The target is a NIPSNAP domain-containing protein from Paenibacillus.

Target sequence: MSKVFVEYAILPESREVYLSFMRERLRDNEKLSLLEGTDQPNLFVEIWTPVSPDEYTRMREVRLGSGDPIWGRMHPWIKGGREKLHIWHFRSIGPDE

Starting minibinder sequence: MKYSKKELAEVFEKAKKEAEELAKKGKNFANALYMLLQKYAKKRGLNVDEFFEDLAEFEGYKEFLENPKAYEESLKKLAEELKQ

Backbone model:
């Protein structure tokens, strides 16, 4: 089973607007889970499950690029800007692998 | 586009005017504008994501998106001048 992780820190003054945006993303995307650091306020991780390699390629373009009319909206809220958004694709490794 | 230019303009100008007043009181203009745009789109029964997709091509908001820091700096200068 393959997953995508997206990681970024959110500017403290943008926390409220970021969460308002992400609550809509959570409602619209059953694959999405959102986590915040327990001892790092405003550090967020998205987990998307399942995501194929082809889907990941598209997600990477959407999330890192400047052209998406939905996901591009959050870039100004990221501490350090768009370049500080990190995205990875991971494969689960079971005990018998 | 789903929504007319007139409808986009009505929501945008109302939200912009209120966000400018909040910015004069020290609030972050861009964040206030976003929250107000969302609020008023919802009050009109518009789909928020379709609204923002259309709004991104609406000239008034598109100009802000392309140069948000310049707009915020202009508000700061105006607020400082009015304080005189």
């Amino acid at each position: 089973m393959s997953k995508v992780f997206v990681e970024y820190a959110i500017l403290p003054e943008s926390r409220e607007v970021y969460l308002s945006f992400m609550r809509e993303r959570l409602r619209d995307n059953e694959k999405l889970s959102l986590l915040e650091g327990t001892d790092q306020p405003n550090l967020f991780v998205e987990i998307w499950t399942p995501v194929s390699p082809d889907e990941y390629t598209r997600m990477r373009e959407v999330r890192l690029g400047s052209g998406d009319p939905i996901w591009g909206r959050m870039h100004p809220w990221i501490k350090g800007g768009r370049e500080k958004l990190h995205i990875w694709h991971f494969r689960s490794i079971g005990p018998d692998e | 586009m789903k929504y007319s230019k007139k409808e986009l303009a009505e929501v945008f100008e109302k939200a912009k005017k209120e966000a400018e007043e909040l910015a004069k009181k020290g609030k972050n203009f861009a964040n206030a504008l976003y929250m107000l745009l969302q609020k008023y789109a919802k009050k009109r029964g518009l789909n928020v994501d379709e609204f923002f997709e259309d709004l991104a091509e609406f000239e008034g908001y598109k100009e802000f998106l392309e140069n948000p820091k310049a707009y915020e700096e202009s508000l700061k200068k105006l607020a400082e001048e009015l304080k005189q």

All structures and outcomes described here are computed predictions, not experimental measurements.

## Variant 1

Y34V with E53F is a predicted loss for binding. The swaps shrink an aromatic side chain on binder helix 2 and replace an acid with a ring on helix 3. Neither design is placed reliably on the target, so contacts cannot explain the loss. The start remains the running best.

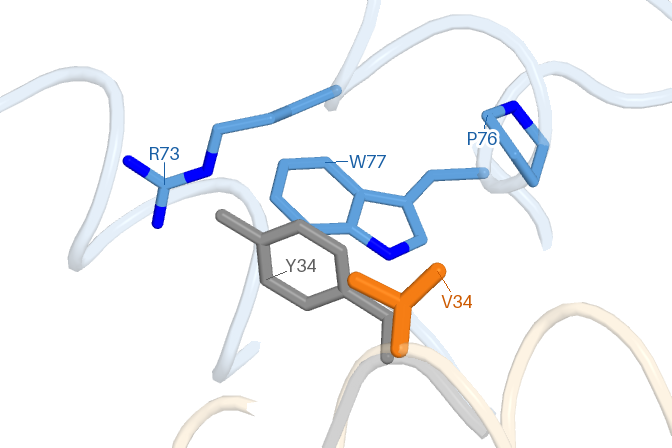
Y34V near target R73, P76 and W77, with the old binder overlaid on the new pose (old side chain gray, new orange, target residues blue). Each close-up shows one of several predicted models, with close polar atoms joined by dashes; the description keeps to bonds found in a majority of the models.

## Variant 2

Judged against the running best, the F52N/E53K variant's modelled hold on the target is looser. Helix 3 loses an aromatic ring and has a charge reversed. With both binding modes uncertain, the cause is unclear, and the swaps are dropped.

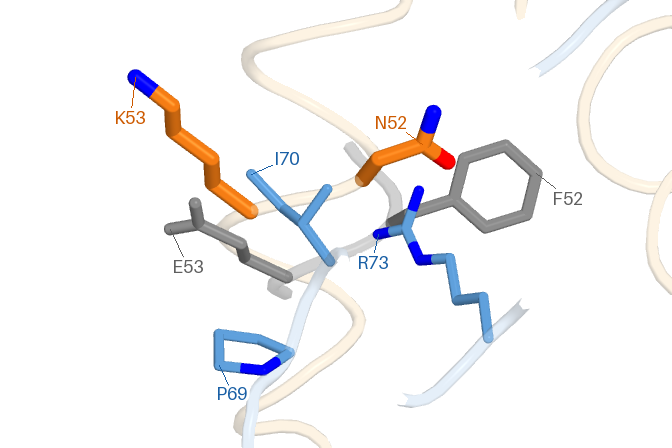
F52N and E53K near target P69, I70 and R73.

## Variant 3

Y34K, Q38E and D49M make for a worse predicted binder. They add opposite charges to helix 2 and remove an acid from helix 3. There is still no dependable interface to interpret, and the start is retained.

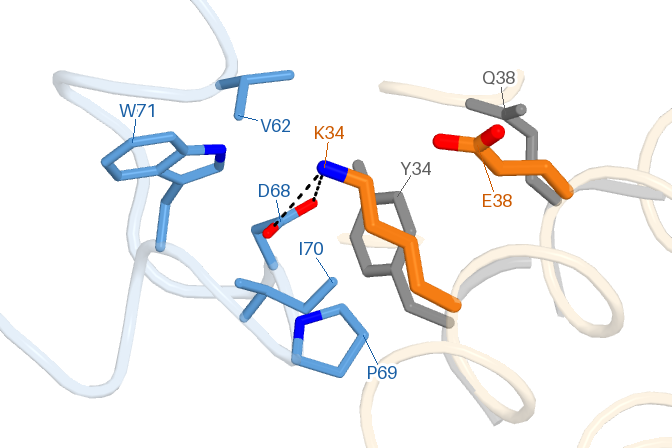
Y34K and Q38E near target D68, I70 and W71, with the old binder overlaid on the new pose.

## Variant 4

The Y34D/M35L variant is predicted to bind far better and becomes the running best. A well-defined complex now appears. On helix 2, binder D34 forms a salt bridge with target R73 and lies against V17 and W77, while binder L35 meets target E16 and V17. Pairing a short acid with the arginine plausibly anchors the helix, although neither swap is tested alone.

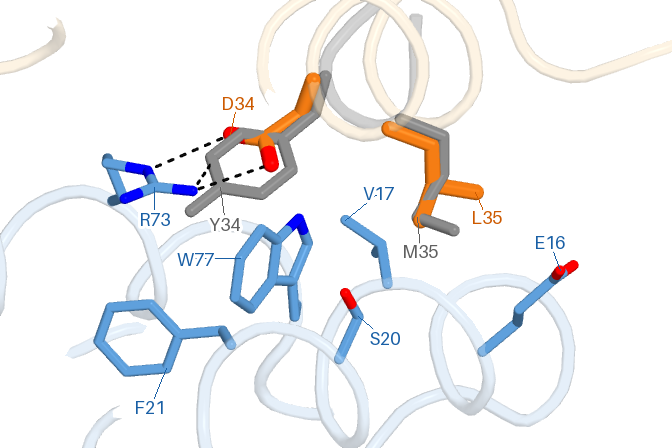
Y34D and M35L near target E16, V17, R73 and W77.

## Variant 5

N31K, D34Y and L35Y together sharply reduce predicted binding, and the complex becomes uncertain. In the running best, N31 on helix 2 hydrogen-bonds to target S14, W77 and the backbone of E13. Lysine is probably too long for this network, and the tyrosines add bulk beside target V17 while removing the acid that pairs with R73.

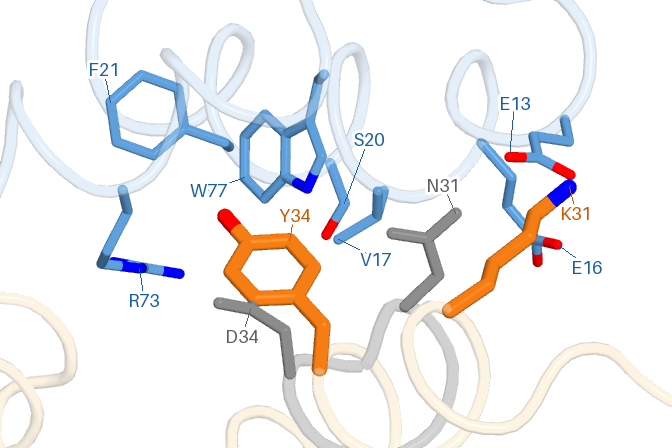
D34Y and N31K overlaid on the earlier pose, near target E13, V17, R73 and W77.

## Variant 6

Computationally, the binder carrying L65M and E66K binds less well than the running best. Neither helix 4 position touches the target consistently before or after the swaps, so the contacts offer no explanation.

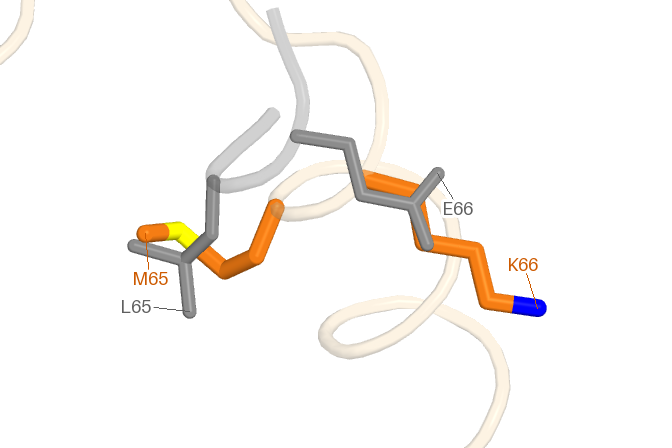
L65M and E66K, with no target residue close enough to draw.

## Variant 7

N31A with D34F is a loss for modelled binding. Binder A31 touches target E13 without the asparagine's hydrogen bonds, and binder F34 rests against target V17, P76 and W77 without a salt bridge. Binder K42 also loses its bridge to target E24. Binder D49 gains one to target R73, and binder N28 and L65 reach target E13 and P76, respectively, but these gains apparently do not compensate.

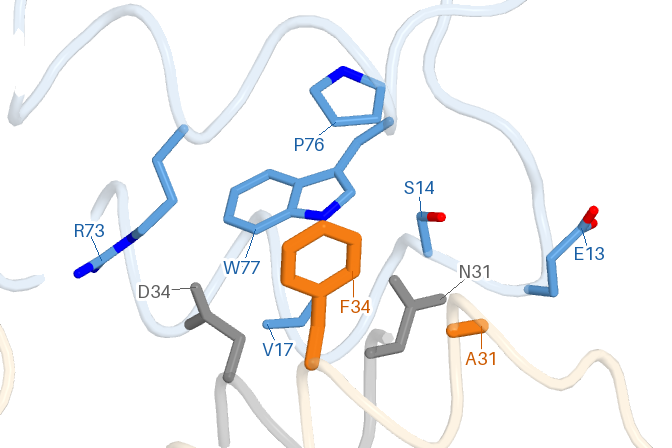
D34F and N31A near target E13, V17, P76 and W77.

## Variant 8

With N28D, N31L and L35F, the predicted hold on the target is far looser, and no reliable placement remains. Binder loop residue N28 has no persistent contact to lose. Leucine at 31 resembles asparagine in size but lacks its hydrogen-bonding amide, and phenylalanine at 35 may crowd target E16 and V17.

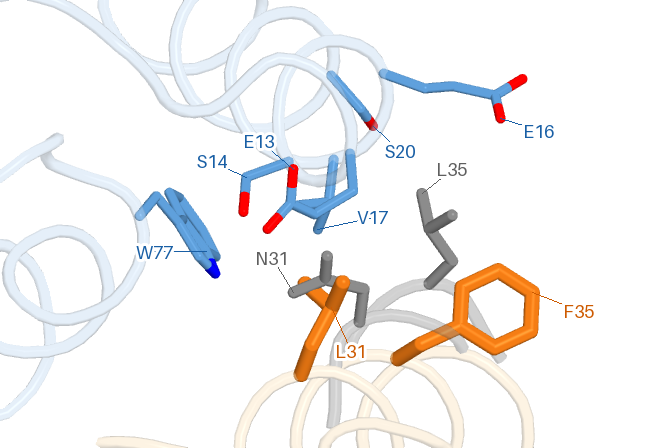
N31L and L35F near target S14, E16, V17 and W77.

## Variant 9

D49V and F52E make for a much worse predicted binder, with no clear docking position. In the running best, D49 on helix 3 bridges to target R25 and touches I70, while binder F52 lies against target R73. Valine cannot form that bridge. Glutamate could in principle pair with arginine, but nothing here suggests it can replace the ring.

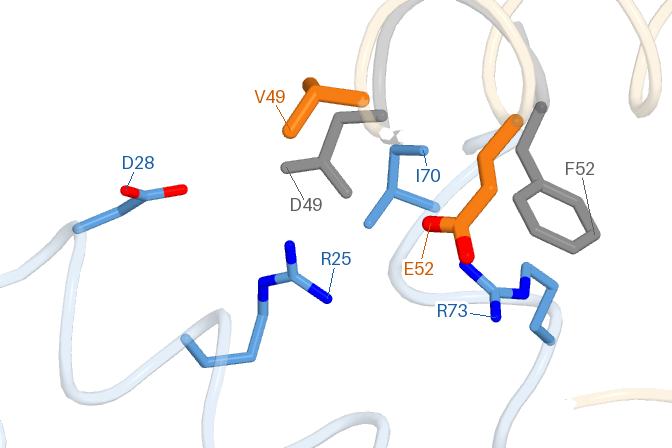
F52E and D49V overlaid on the earlier pose, near target R25, D28, I70 and R73.

## Variant 10

The D34K/Q38H/E53Q variant is dropped, with far weaker predicted binding and an uncertain interface. Lysine at 34 would face target R73 with a like charge, a plausible penalty. The other swaps may disturb binder Q38's hydrogen bond to target S20 and binder E53's packing against target P69 and I70.

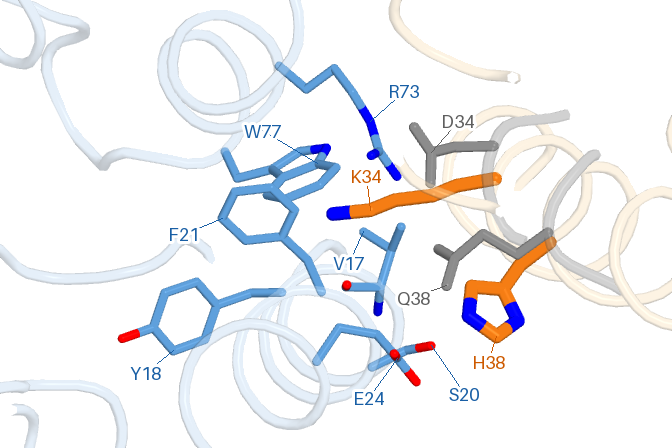
D34K and Q38H overlaid on the earlier pose, near target V17, S20, R73 and W77.

## Variant 11

N31Q and E53T greatly reduce computed binding and leave the binder's position unresolved. Glutamine keeps the amide, but its extra methylene may misalign the bonds to target E13, S14 and W77. The shorter, branched threonine could also be responsible, by fitting poorly against target P69 and I70.

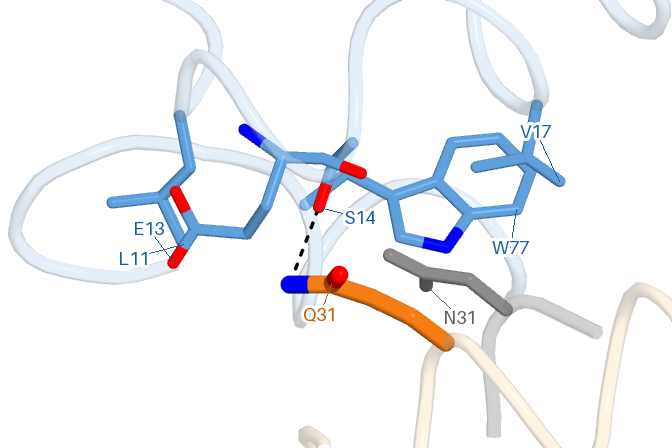
N31Q near target E13, S14, V17 and W77.

## Variant 12

The binder carrying D34Y, L35V and D49G compares very unfavorably with the running best in predicted binding. It lacks the acids that pair with target R73 and R25, which may explain why it no longer docks convincingly. Valine and glycine also tend to favor helices less than the residues they replace.

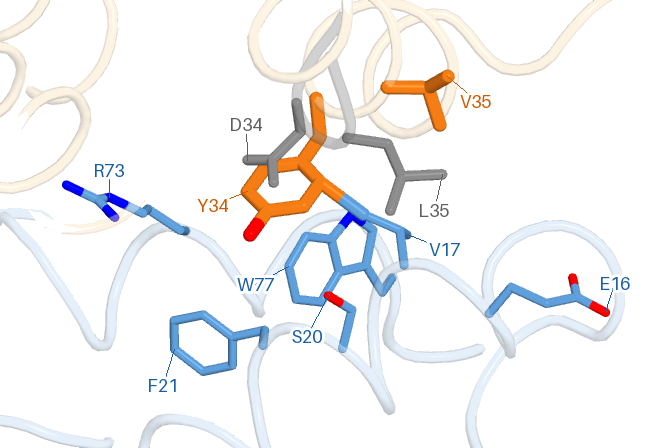
D34Y and L35V near target E16, V17, R73 and W77.

## Variant 13

F52Y with E53V is a large predicted loss for binding, leaving no trustworthy complex. Tyrosine adds only a hydroxyl to the ring beside target R73, while valine shortens and neutralizes the side chain beside target P69 and I70. This patch may demand a close fit, but the two effects cannot be separated.

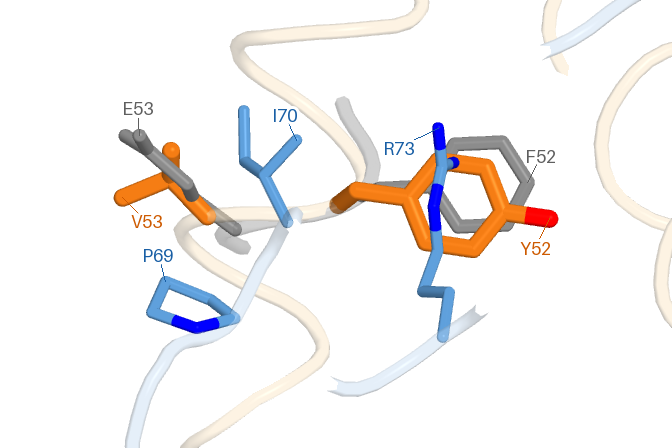
F52Y and E53V near target P69, I70 and R73.

## Variant 14

Judged against the running best, the F52W/E53L variant's expected hold is much looser, and its placement is ambiguous. Although target P69 and I70 are nonpolar, larger or greasier side chains bring no benefit in this pairing. Tryptophan may be too bulky beside target R73, or the glutamate may matter. Variant 4 remains the running best.

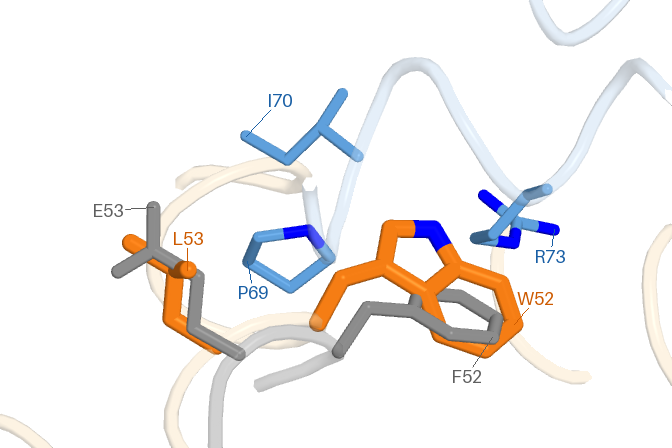
F52W and E53L near target P69, I70 and R73.

## Variant 15

K16I, E50D and L65M make for a far better predicted binder, and all three are carried forward. Binder positions 16 (helix 1) and 50 (helix 3) make no lasting target contact before or after. On helix 4, M65 now lies against target R73, which L65 does not steadily reach. The longer, flexible methionine may help, but it cannot take sole credit, since L65M also appears in the unfavorable variant 6, alongside E66K.

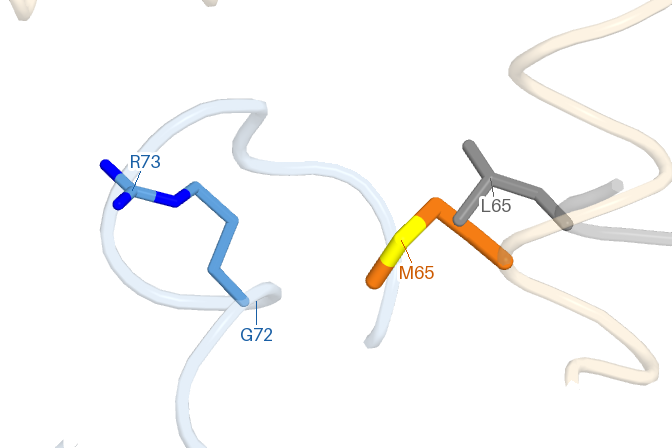
L65M near target G72 and R73.

## Variant 16

The N31A/D34A/L35M variant is predicted to bind worse and is dropped. Binder A31 offers only a backbone hydrogen bond to target W77, binder A34 touches only that tryptophan, and binder M35 keeps target V17 but loses E16. Binder K42 and M65 part from target E24 and R73, respectively. New contacts from binder A30 to target P76, and from binder Q38 to target V17 and R73, seem insufficient to make up the difference.

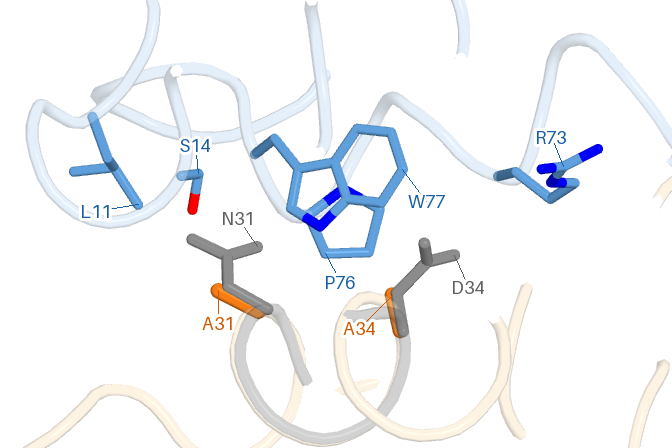
N31A and D34A near target S14, R73 and W77, with the old binder overlaid on the new pose.

## Variant 17

I16K, D34Y and E53I strongly reduce modelled binding. Binder position 16 stays out of contact. Binder Y34 touches target V17, R73 and W77, but a hydrogen bond replaces the salt bridge to R73. Binder I53 keeps target P69 and loses I70, while binder N31 and M65 stop packing against target S14 and R73, respectively. These losses appear to outweigh a new bridge from binder D49 to target R73.

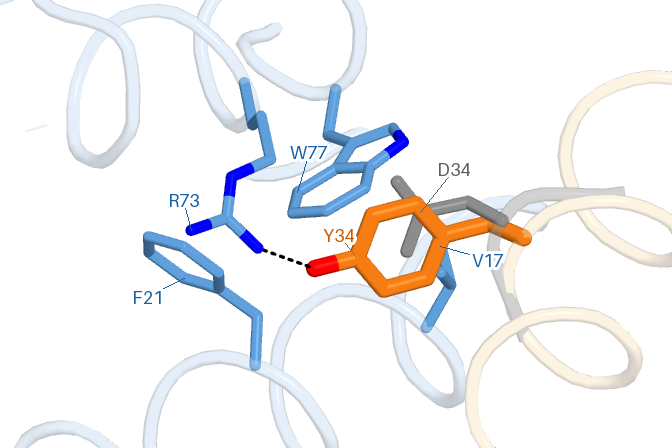
D34Y near target V17, F21, R73 and W77.

## Variant 18

Computationally, the binder carrying N31Q, D34Y and D49W binds far less well than the running best, with no settled orientation. All three side chains grow, and two acids disappear. The likely costs are the hydrogen bonds around target S14 and the salt bridges to target R73 and R25.

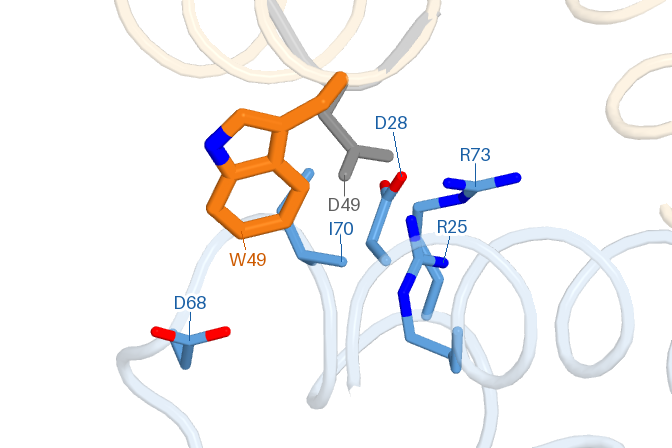
D49W overlaid on the earlier pose, near target R25, D28, I70 and R73.

## Variant 19

D49Q with F52E is a large loss for predicted binding, and the interface becomes ill-defined. Glutamine removes a like charge near target D28 but gives up the bridge to R25, while glutamate removes the ring beside target R73. As in variant 9, any relief of repulsion seems too small to offset these losses.

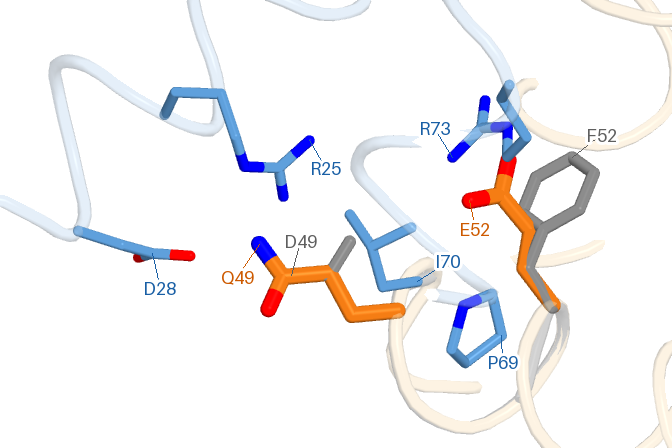
D49Q and F52E overlaid on the earlier pose, near target R25, D28, I70 and R73.

## Final design and target preferences

The best design overall is variant 15, which carries K16I, Y34D, M35L, E50D and L65M and is predicted to bind far better than the start.

Final sequence: MKYSKKELAEVFEKAIKEAEELAKKGKNFANALDLLLQKYAKKRGLNVDDFFEDLAEFEGYKEFMENPKAYEESLKKLAEELKQ

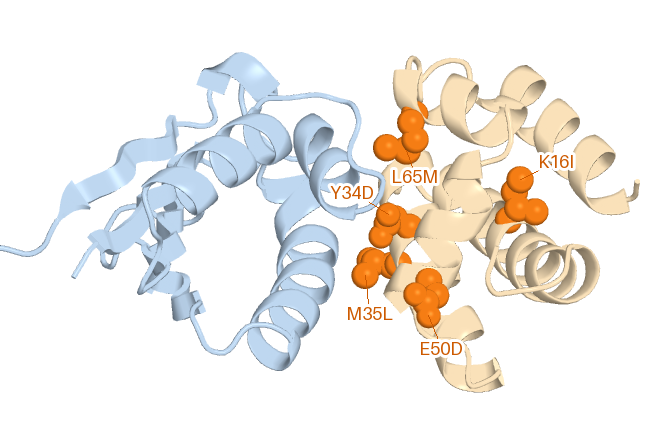
The final complex, with the target pale blue, the binder pale orange and side chains that differ from the start as orange spheres.

The predictions favor an interface built on binder helices 2 and 3. Helix 2 supplies a short amide, N31, to hydrogen-bond with target E13, S14 and W77, and a short acid, D34, to pair with target R73. Beside them, aliphatic L35 covers target E16 and V17, polar Q38 bonds to target S20, and basic K42 pairs with target E24.

On helix 3, the favored residues are an acid at 49 for target R25, phenylalanine at 52 against target R73, glutamate at 53 against target P69 and I70, and a small alanine at 56 against target P69. Methionine at 65 adds packing from helix 4, so that target R73 meets an acid, a ring and a flexible nonpolar chain.

The predictions disfavor resizing binder N31 or removing its amide, losing the acid at 34 or 49, and replacing F52 or E53, even with more hydrophobic residues. Because every variant combines swaps, these preferences for individual positions remain inferences.